# Fitting a helical minibinder to a bacterial cupin

This site on a cupin from Pseudomonadota poses a problem of mixed chemistry. Aromatic and aliphatic side chains on its strands and loops lie close to glutamates and arginines, so a binder has to cover greasy surface while leaving charged groups with water or a suitable partner. All structures and binding effects described here were computed, and none was measured in a laboratory.

Target sequence: MSEPYKHIVKRQQSQEAEGSFSHPWNPASEISGSQLSRMAGLKRTGVSIGRVKPGKESFAYHLHHNEEEWVYILSGRGIAHIDGEDYELEPGDFVGFPTPSKAHQMINRGSDDLVYLMGGENLESEVADFPALDRRMVRTGDKIKVYKLSEGKDFGPL

Starting binder sequence: MKTLKELVEELRKEMRSDNPSMPVMGRLFKEIEDLIKKNGVDDDEKKDVEEFELLMLLFMFDNLR

Modelled complex:
């Protein structure tokens, strides 16, 4: 008898693997979720389900230089805060973040849980910025370095 | 009762493991947050808080999409 196909994630598995996370300096931050793609054995494609309670926002305002990201709204109404502007979203809406992306995060100013899929690439090298935190993270293979974004110098085109 | 340093070390170890657990990491995030809220941060704990902040960013970079 062949082994059952093992790259299926059932809803109960996802719910049981859910973690909840907040930033200690920002009481408005709180997101719950699970990593569907990793549970299904994917390595280059990232897909998570996220849930943001009323009055909360997702973890950190950020952008990627190379890894494309996207969001698909499953239930509730939410706000995509993108490059300083708010965009209302509702179930069935899709947002893409082509690279280099504008900084973004999700905010729930409604009365119901905001639930969405979030996805992106997992490349071998990446640069991500967290403008509100003055941080730049650089991954090369299995190494990650963190810099203060404000200490970088522009050398302009040569 | 675990210290802030011990909790941050547990979080680092979990994040570096072969199969990090989202529920375990989430619990550690909350325990660390609760400890900071309850006790504040002493001068000798500031480096531990800085590491926690960096681990949170690494988590976002590698795990929440």
């Amino acid at each position: 008898m062949s082994e059952p196909y093992k790259h299926i994630v059932k809803r109960q598995q996802s719910q049981e693997a859910e973690g909840s996370f907040s930033h200690p300096w920002n009481p408005a931050s709180e997101i719950s979720g699970s990593q569907l793609s990793r549970m299904a054995g994917l390595k280059r494609t990232g897909v998570s389900i996220g849930r943001v309670k009323p009055g909360k926002e997702s973890f950190a305002y950020h952008l990627h230089h190379n890894e494309e990201e996207w969001v698909y709204i499953l239930s509730g109404r939410g706000i995509a805060h993108i490059d300083g502007e708010d965009y209302e979203l509702e179930p069935g809406d899709f947002v893409g973040f082509p690279t280099p992306s504008k900084a973004h995060q999700m905010i729930n100013r409604g009365s119901d849980d905001l639930v969405y899929l979030m996805g992106g690439e997992n490349l071998e090298s990446e640069v991500a910025d967290f403008p509100a935190l003055d941080r730049r993270m650089v991954r090369t293979g299995d190494k990650i370095k963190v810099y203060k974004l404000s200490e970088g110098k522009d050398f302009g085109p040569l | 009762m675990k210290t802030l340093k011990e909790l941050v070390e547990e979080l680092r170890k979990e994040m570096r493991s072969d199969n990090p657990s989202m529920p375990v990491m989430g619990r550690l995030f909350k325990e660390i947050e609760d400890l900071i809220k309850k006790n504040g941060v002493d001068d000798d704990e500031k480096k531990d808080v800085e590491e926690f902040e960096l681990l949170m960013l690494l988590f976002m970079f590698d795990n929440l999409r």

The 65-residue binder began with its second helix against the target's A17, E18, F21 and P24. Its third helix reached across to target M118, M137 and I144, and its terminal R65 formed salt bridges with target E67 and E69. Each round compared a variant with the parent, the best design up to that point.

## The end of the third helix

Round 1 made N63A, near the binder's C terminus, and predicted affinity was essentially unchanged. The asparagine had rested against target Q35 and hydrogen-bonded to it through both side chain and backbone. Alanine kept the backbone bond and added one to target S48. The side-chain amide therefore seemed dispensable, or its loss was offset. The parent kept N63.

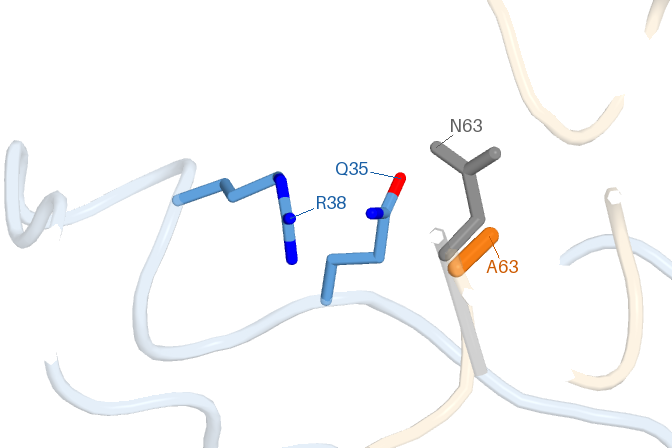
N63A beside target Q35 and R38, with the old side chain in gray, the new one in orange and target residues in blue. Dashes in these pictures mark polar contacts in a single prediction; a bond that most other predictions lack is treated as absent in the text.

In round 2, L64F left predicted affinity about where it was. Leucine had touched target M118, and the larger ring also reached I31 and G33 on the target's strands, while binder M56 picked up target F21. Covering more nonpolar surface brought no clear benefit in this parent, and the mutation was set aside.

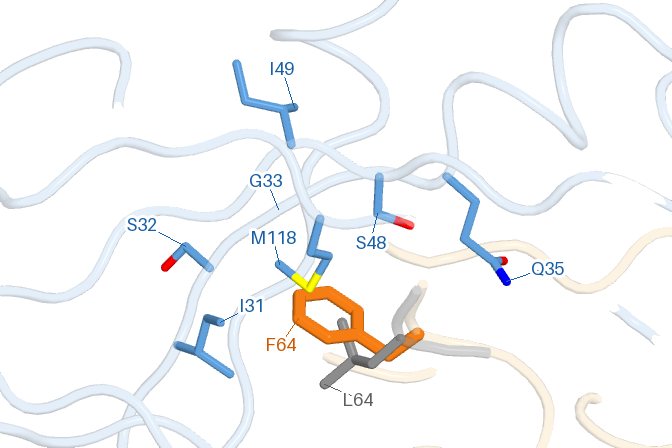
L64F among target residues including I31, G33 and M118.

Round 3 tried L64M, again with no clear change in predicted affinity. The flexible methionine retained target M118 and extended to I31, and binder M60 gained a contact with target H62. Position 64 appeared to accept hydrophobic side chains of several shapes. The parent stayed as it was.

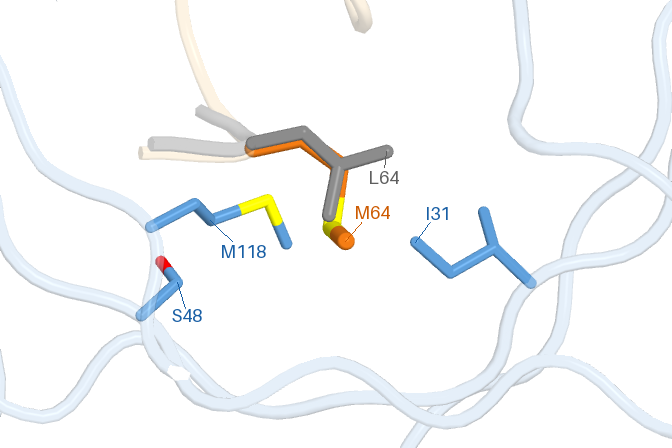
L64M with target I31, S48 and M118.

Predicted affinity also held steady with F61H in round 4. One helical turn back from position 64, phenylalanine had lain against a mixed patch of target H64, E126, A128, M137 and R139. Histidine gave up A128 and exchanged packing against R139 for a hydrogen bond. The polar gain may have balanced the lost packing, and the mutation was not kept.

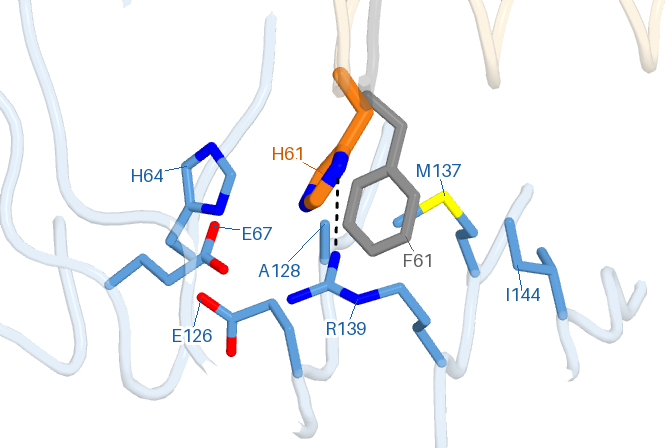
F61H facing target H64, E126, A128, M137 and R139.

## The target's F21 and the patch around R139

Round 5 combined F29I in the second helix with D62E in the third, and predicted affinity was similar to the parent's. Isoleucine touched target F21 as phenylalanine had. Glutamate preserved the salt bridge to target R139, and its longer chain lay against R139 and I144. Binder R65 also gained a hydrogen bond to target N122. Both replacements seemed to maintain the existing roles, and neither was carried forward.

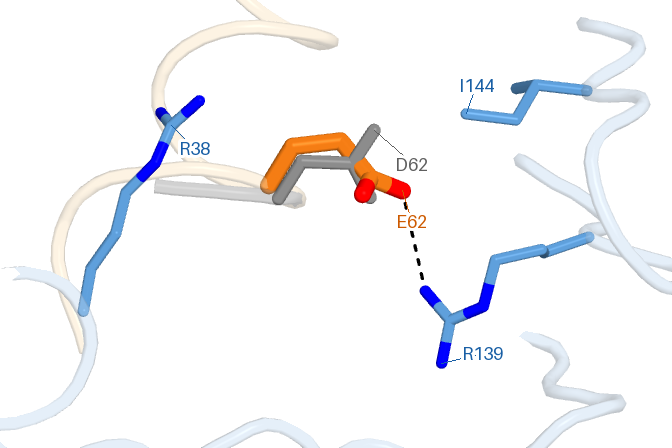
D62E near target R38, R139 and I144.

L57Y, in round 6, made little difference to predicted affinity. From the middle of the third helix, leucine had contacted target F130 and R135. Tyrosine kept both and added V146, while the backbone of binder D62 gained a hydrogen bond to target Q35. The contacts did not explain why these additions brought no advantage. L57 remained.

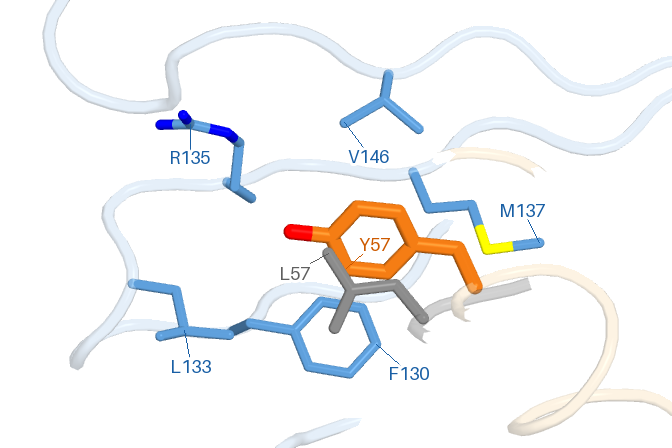
L57Y with target F130, R135, M137 and V146.

Round 7 removed a negative charge with D62N, and predicted affinity stayed level. Aspartate had formed a salt bridge with target R139, whereas the similarly sized asparagine only grazed it. An ion pair can repay little more than the cost of taking water from its charges, which may have been the case here. The parent was retained.

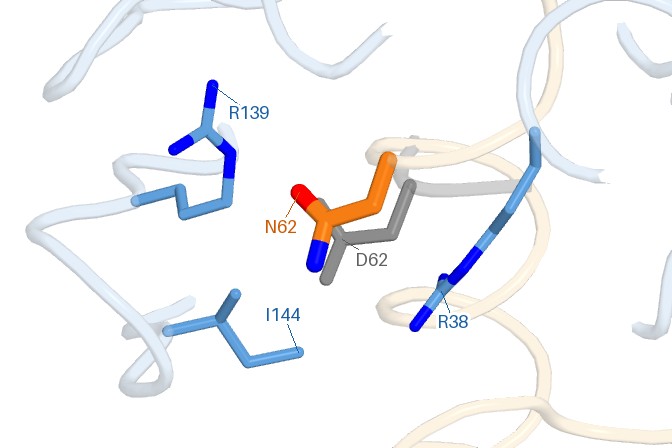
D62N beside target R38, R139 and I144.

With F29Y in round 8, predicted affinity was about the same. The ring stayed on target F21 and, now carrying a hydroxyl, also touched S22, though without a hydrogen bond. Elsewhere, binder M56, L58 and M60 gained contacts with target F21, R139 and S22, respectively. The extra packing apparently added little, and tyrosine was not adopted.

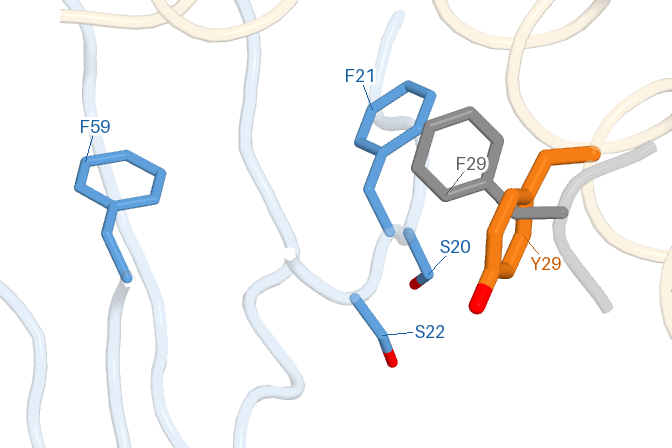
F29Y alongside target S20, F21, S22 and F59.

Round 9 introduced D62I, which did not appreciably move predicted affinity. Isoleucine replaced the salt bridge to target R139 with a nonpolar contact to I144, and binder R65 no longer sat near the like charge of R139. Acidic, neutral polar and hydrophobic residues had now performed alike at position 62, suggesting that the salt bridge was not essential. D62 stayed.

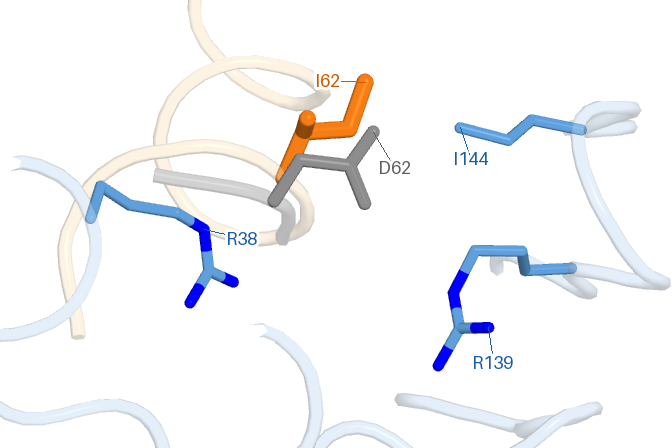
D62I with target R38, R139 and I144.

Round 10 made F61M, and predicted affinity was higher. Methionine kept the ring's contacts with target E126, A128, M137 and R139 but lost H64. Since it gained no partner, the contacts alone did not explain the improvement. One possibility is that a flexible chain fitted this uneven patch more comfortably than the rigid ring of either phenylalanine or histidine. This variant became the parent.

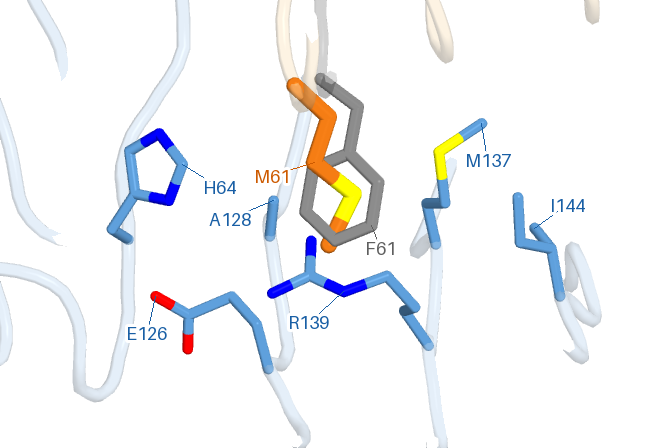
F61M amid target H64, E126, A128, M137 and R139.

## The target's P24–W25 loop and the middle of the third helix

Round 11 paired M25I in the second helix with V49L in the third, leaving predicted affinity roughly unchanged. Isoleucine took over methionine's contact with target F21. Valine had rested on target W25, but leucine, despite being larger, scarcely reached it, a reminder that shape matters as well as size. Neither mutation was kept.

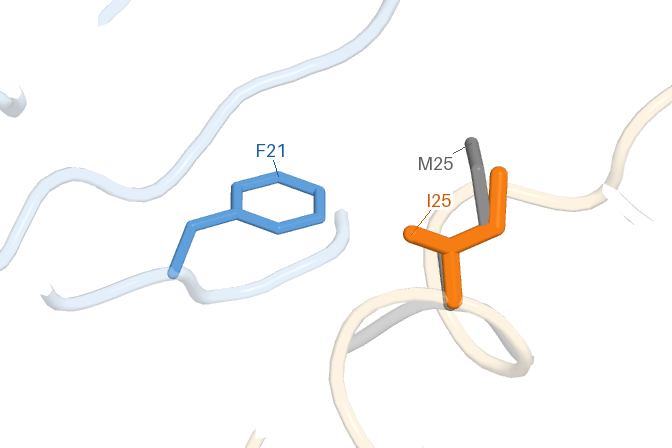
M25I next to target F21.

E53L, in round 12, gave lower predicted affinity. The glutamate, in the third helix, had only brushed target W25, whereas leucine settled against P24. Its neighbours shifted too: binder L54 gained target W25, L58 gained V146, and L57 exchanged target R135 for F59. This rearrangement may have seated the helix less favorably, or the charge may have been useful, but the contacts gave no clear cause. The parent kept E53.

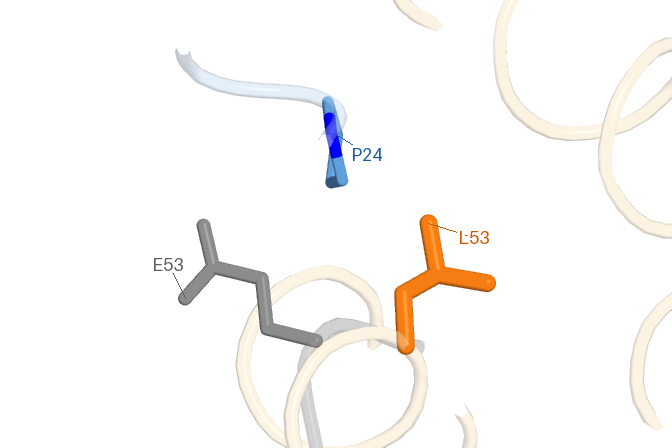
E53L near target P24, with the old binder laid onto the new pose.

Round 13 tested L57R, and predicted affinity was far lower. In this parent, leucine lay against target F130, R135 and M137. The variant could not be placed reliably on the target, so its contacts could not be interpreted. A plausible reading is that arginine forced a positive charge into a largely hydrophobic spot, close to the like charge of target R135. The mutation was dropped.

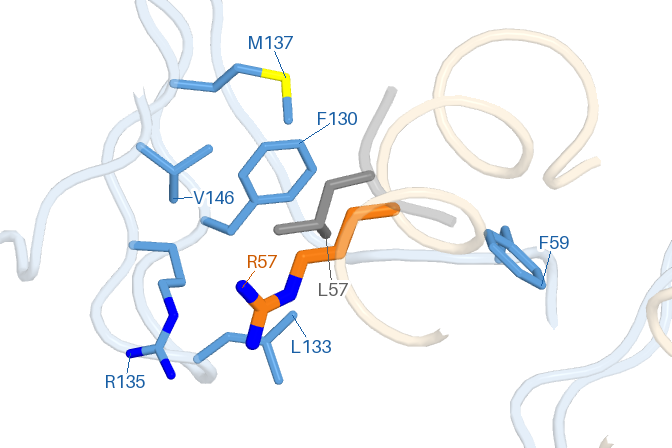
L57R laid onto the earlier design's pose, with target F59, F130, R135 and M137.

## The target's strands around I31 and F21

Round 14 made L64F in the parent carrying M61, and predicted affinity came out higher. Where leucine had touched target M118, phenylalanine contacted target F21, I31, G33, F59 and M118. Binder F29 gained target S22, L57 gained W25, and L54 moved from V146 to I144, while binder E33 lost its hold on target S22 and P24.

The same mutation had been neutral in round 2, when the ring reached neither of the target aromatics F21 and F59. Methionine at position 61 may have let the helix end settle so that F64 could join them. The value of a mutation can thus depend on its neighbours. The design with M61 and F64 became the parent.

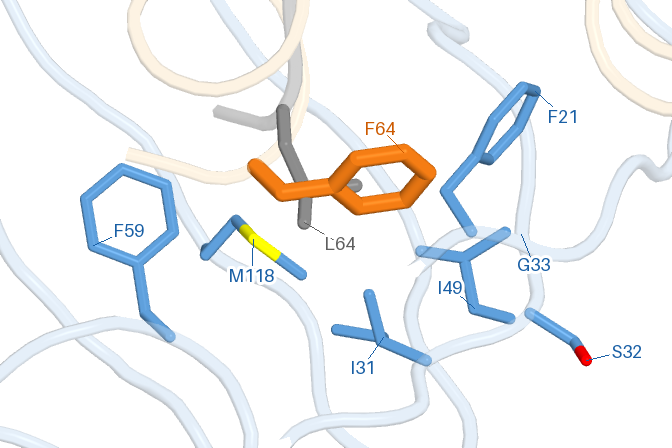
L64F surrounded by target F21, I31, G33, F59 and M118.

Round 15 combined F29H and E33K, a turn apart on the second helix, and predicted affinity was far higher. Histidine preserved the packing against target F21 and S22 and added a hydrogen bond to the S22 backbone. Lysine also hydrogen-bonded to target S22, where the parent's glutamate had no stable partner. Farther away, binder M56 gained target F21, and the R65 backbone bonded to target H64.

Polar bonds beside an aromatic contact could have fixed the helix more precisely along this strand. Neither mutation was tried alone, so the credit belonged to the pair, and both passed into the new parent.

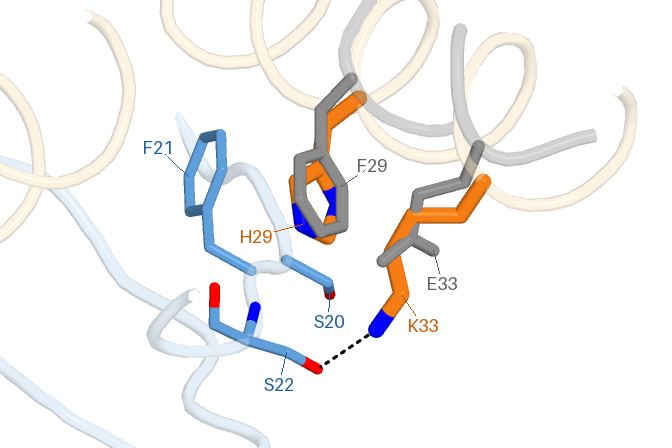
F29H and E33K beside target S20, F21 and S22.

In round 16, P23V produced no real shift in predicted affinity. Proline, near the start of the second helix, had touched target A17 and E18, and valine retained only A17. This edge of the interface seemed to depend little on the proline ring or the E18 contact. P23 was retained.

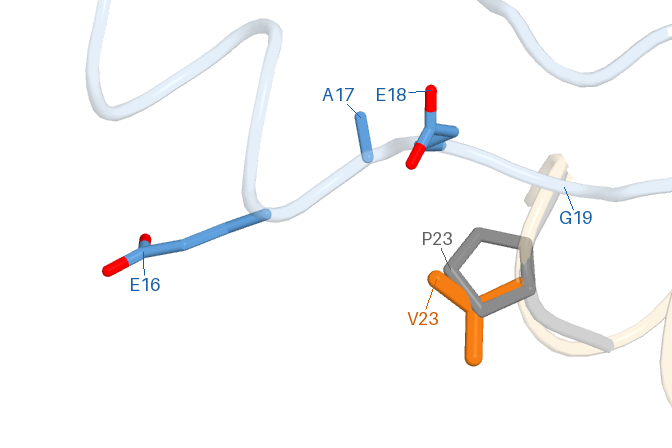
P23V with target E16, A17, E18 and G19.

## The third helix opposite the target's H23

Predicted affinity was far lower after L57F in round 17. Leucine by then sat among target W25, M137 and I144. Phenylalanine kept these and added H23 and F130, and the binder's end gained contacts, including a salt bridge from D62 to target R139. However, binder K33 lost its hydrogen bond to target S22, L54 lost I144, and L58 lost R139.

The ring may have wedged the binder away from those partners. Tyrosine had been tolerated in round 6, so any limit on size probably belonged to this parent's fit. L57 stayed.

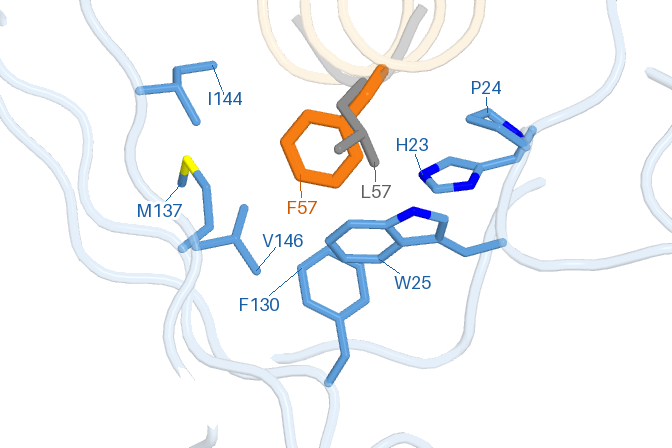
L57F among target H23, W25, F130, M137 and I144.

Round 18 made M60T, which gave much lower predicted affinity. Methionine had stretched across target F21, S22, H23 and F59, while threonine reached only H23 and F59. Binder M61 gained target E126 and R139, but D62 lost a salt bridge to target R38, and R65 lost backbone hydrogen bonds to target H62 and H64. Short, branched and less suited to a helix, threonine probably left a gap and unsettled the binder's end. The parent kept M60.

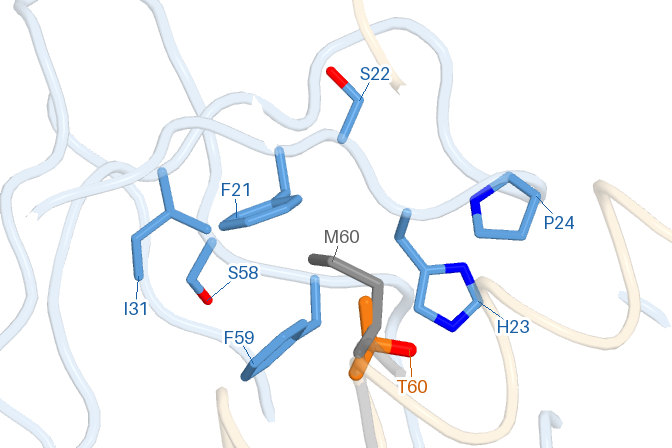
M60T facing target F21, S22, H23 and F59.

## The whole interface

The best design was the one from round 15, carrying F29H, E33K, F61M and L64F. Its predicted affinity was far higher than that of the start, and its interface was modelled with confidence.

Final binder sequence: MKTLKELVEELRKEMRSDNPSMPVMGRLHKEIKDLIKKNGVDDDEKKDVEEFELLMLLFMMDNFR

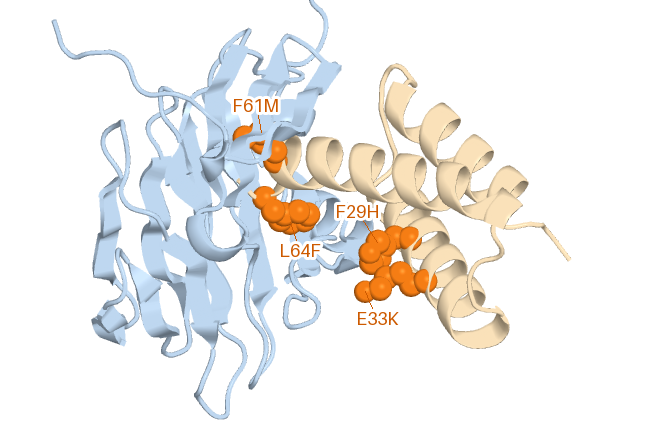
The whole final complex, with the target in pale blue, the binder in pale orange and side chains that differ from the start as orange spheres.

The predictions favored a third helix with closely fitted hydrophobic side chains: leucine at 57 against target W25, M137 and I144, a long methionine at 60 across target F21 to H23, and a flexible methionine at 61 by target M137. With M61 present, they favored phenylalanine at 64, among target F21, I31, F59 and M118. On the second helix, they preferred histidine at 29 together with lysine at 33, both hydrogen-bonding to target S22. Binder R65 paired with target E67 and E69, although no mutation tested its importance.

Binder positions 23, 25, 49, 62 and 63 tolerated the replacements tried. The changes to avoid, according to the predictions, were a positive charge at 57, a phenylalanine there in the final arrangement, a short polar residue at 60, and leucine in place of E53. Extra contacts alone were a poor guide, and the models appeared to reward side chains that suited the placement of both helices.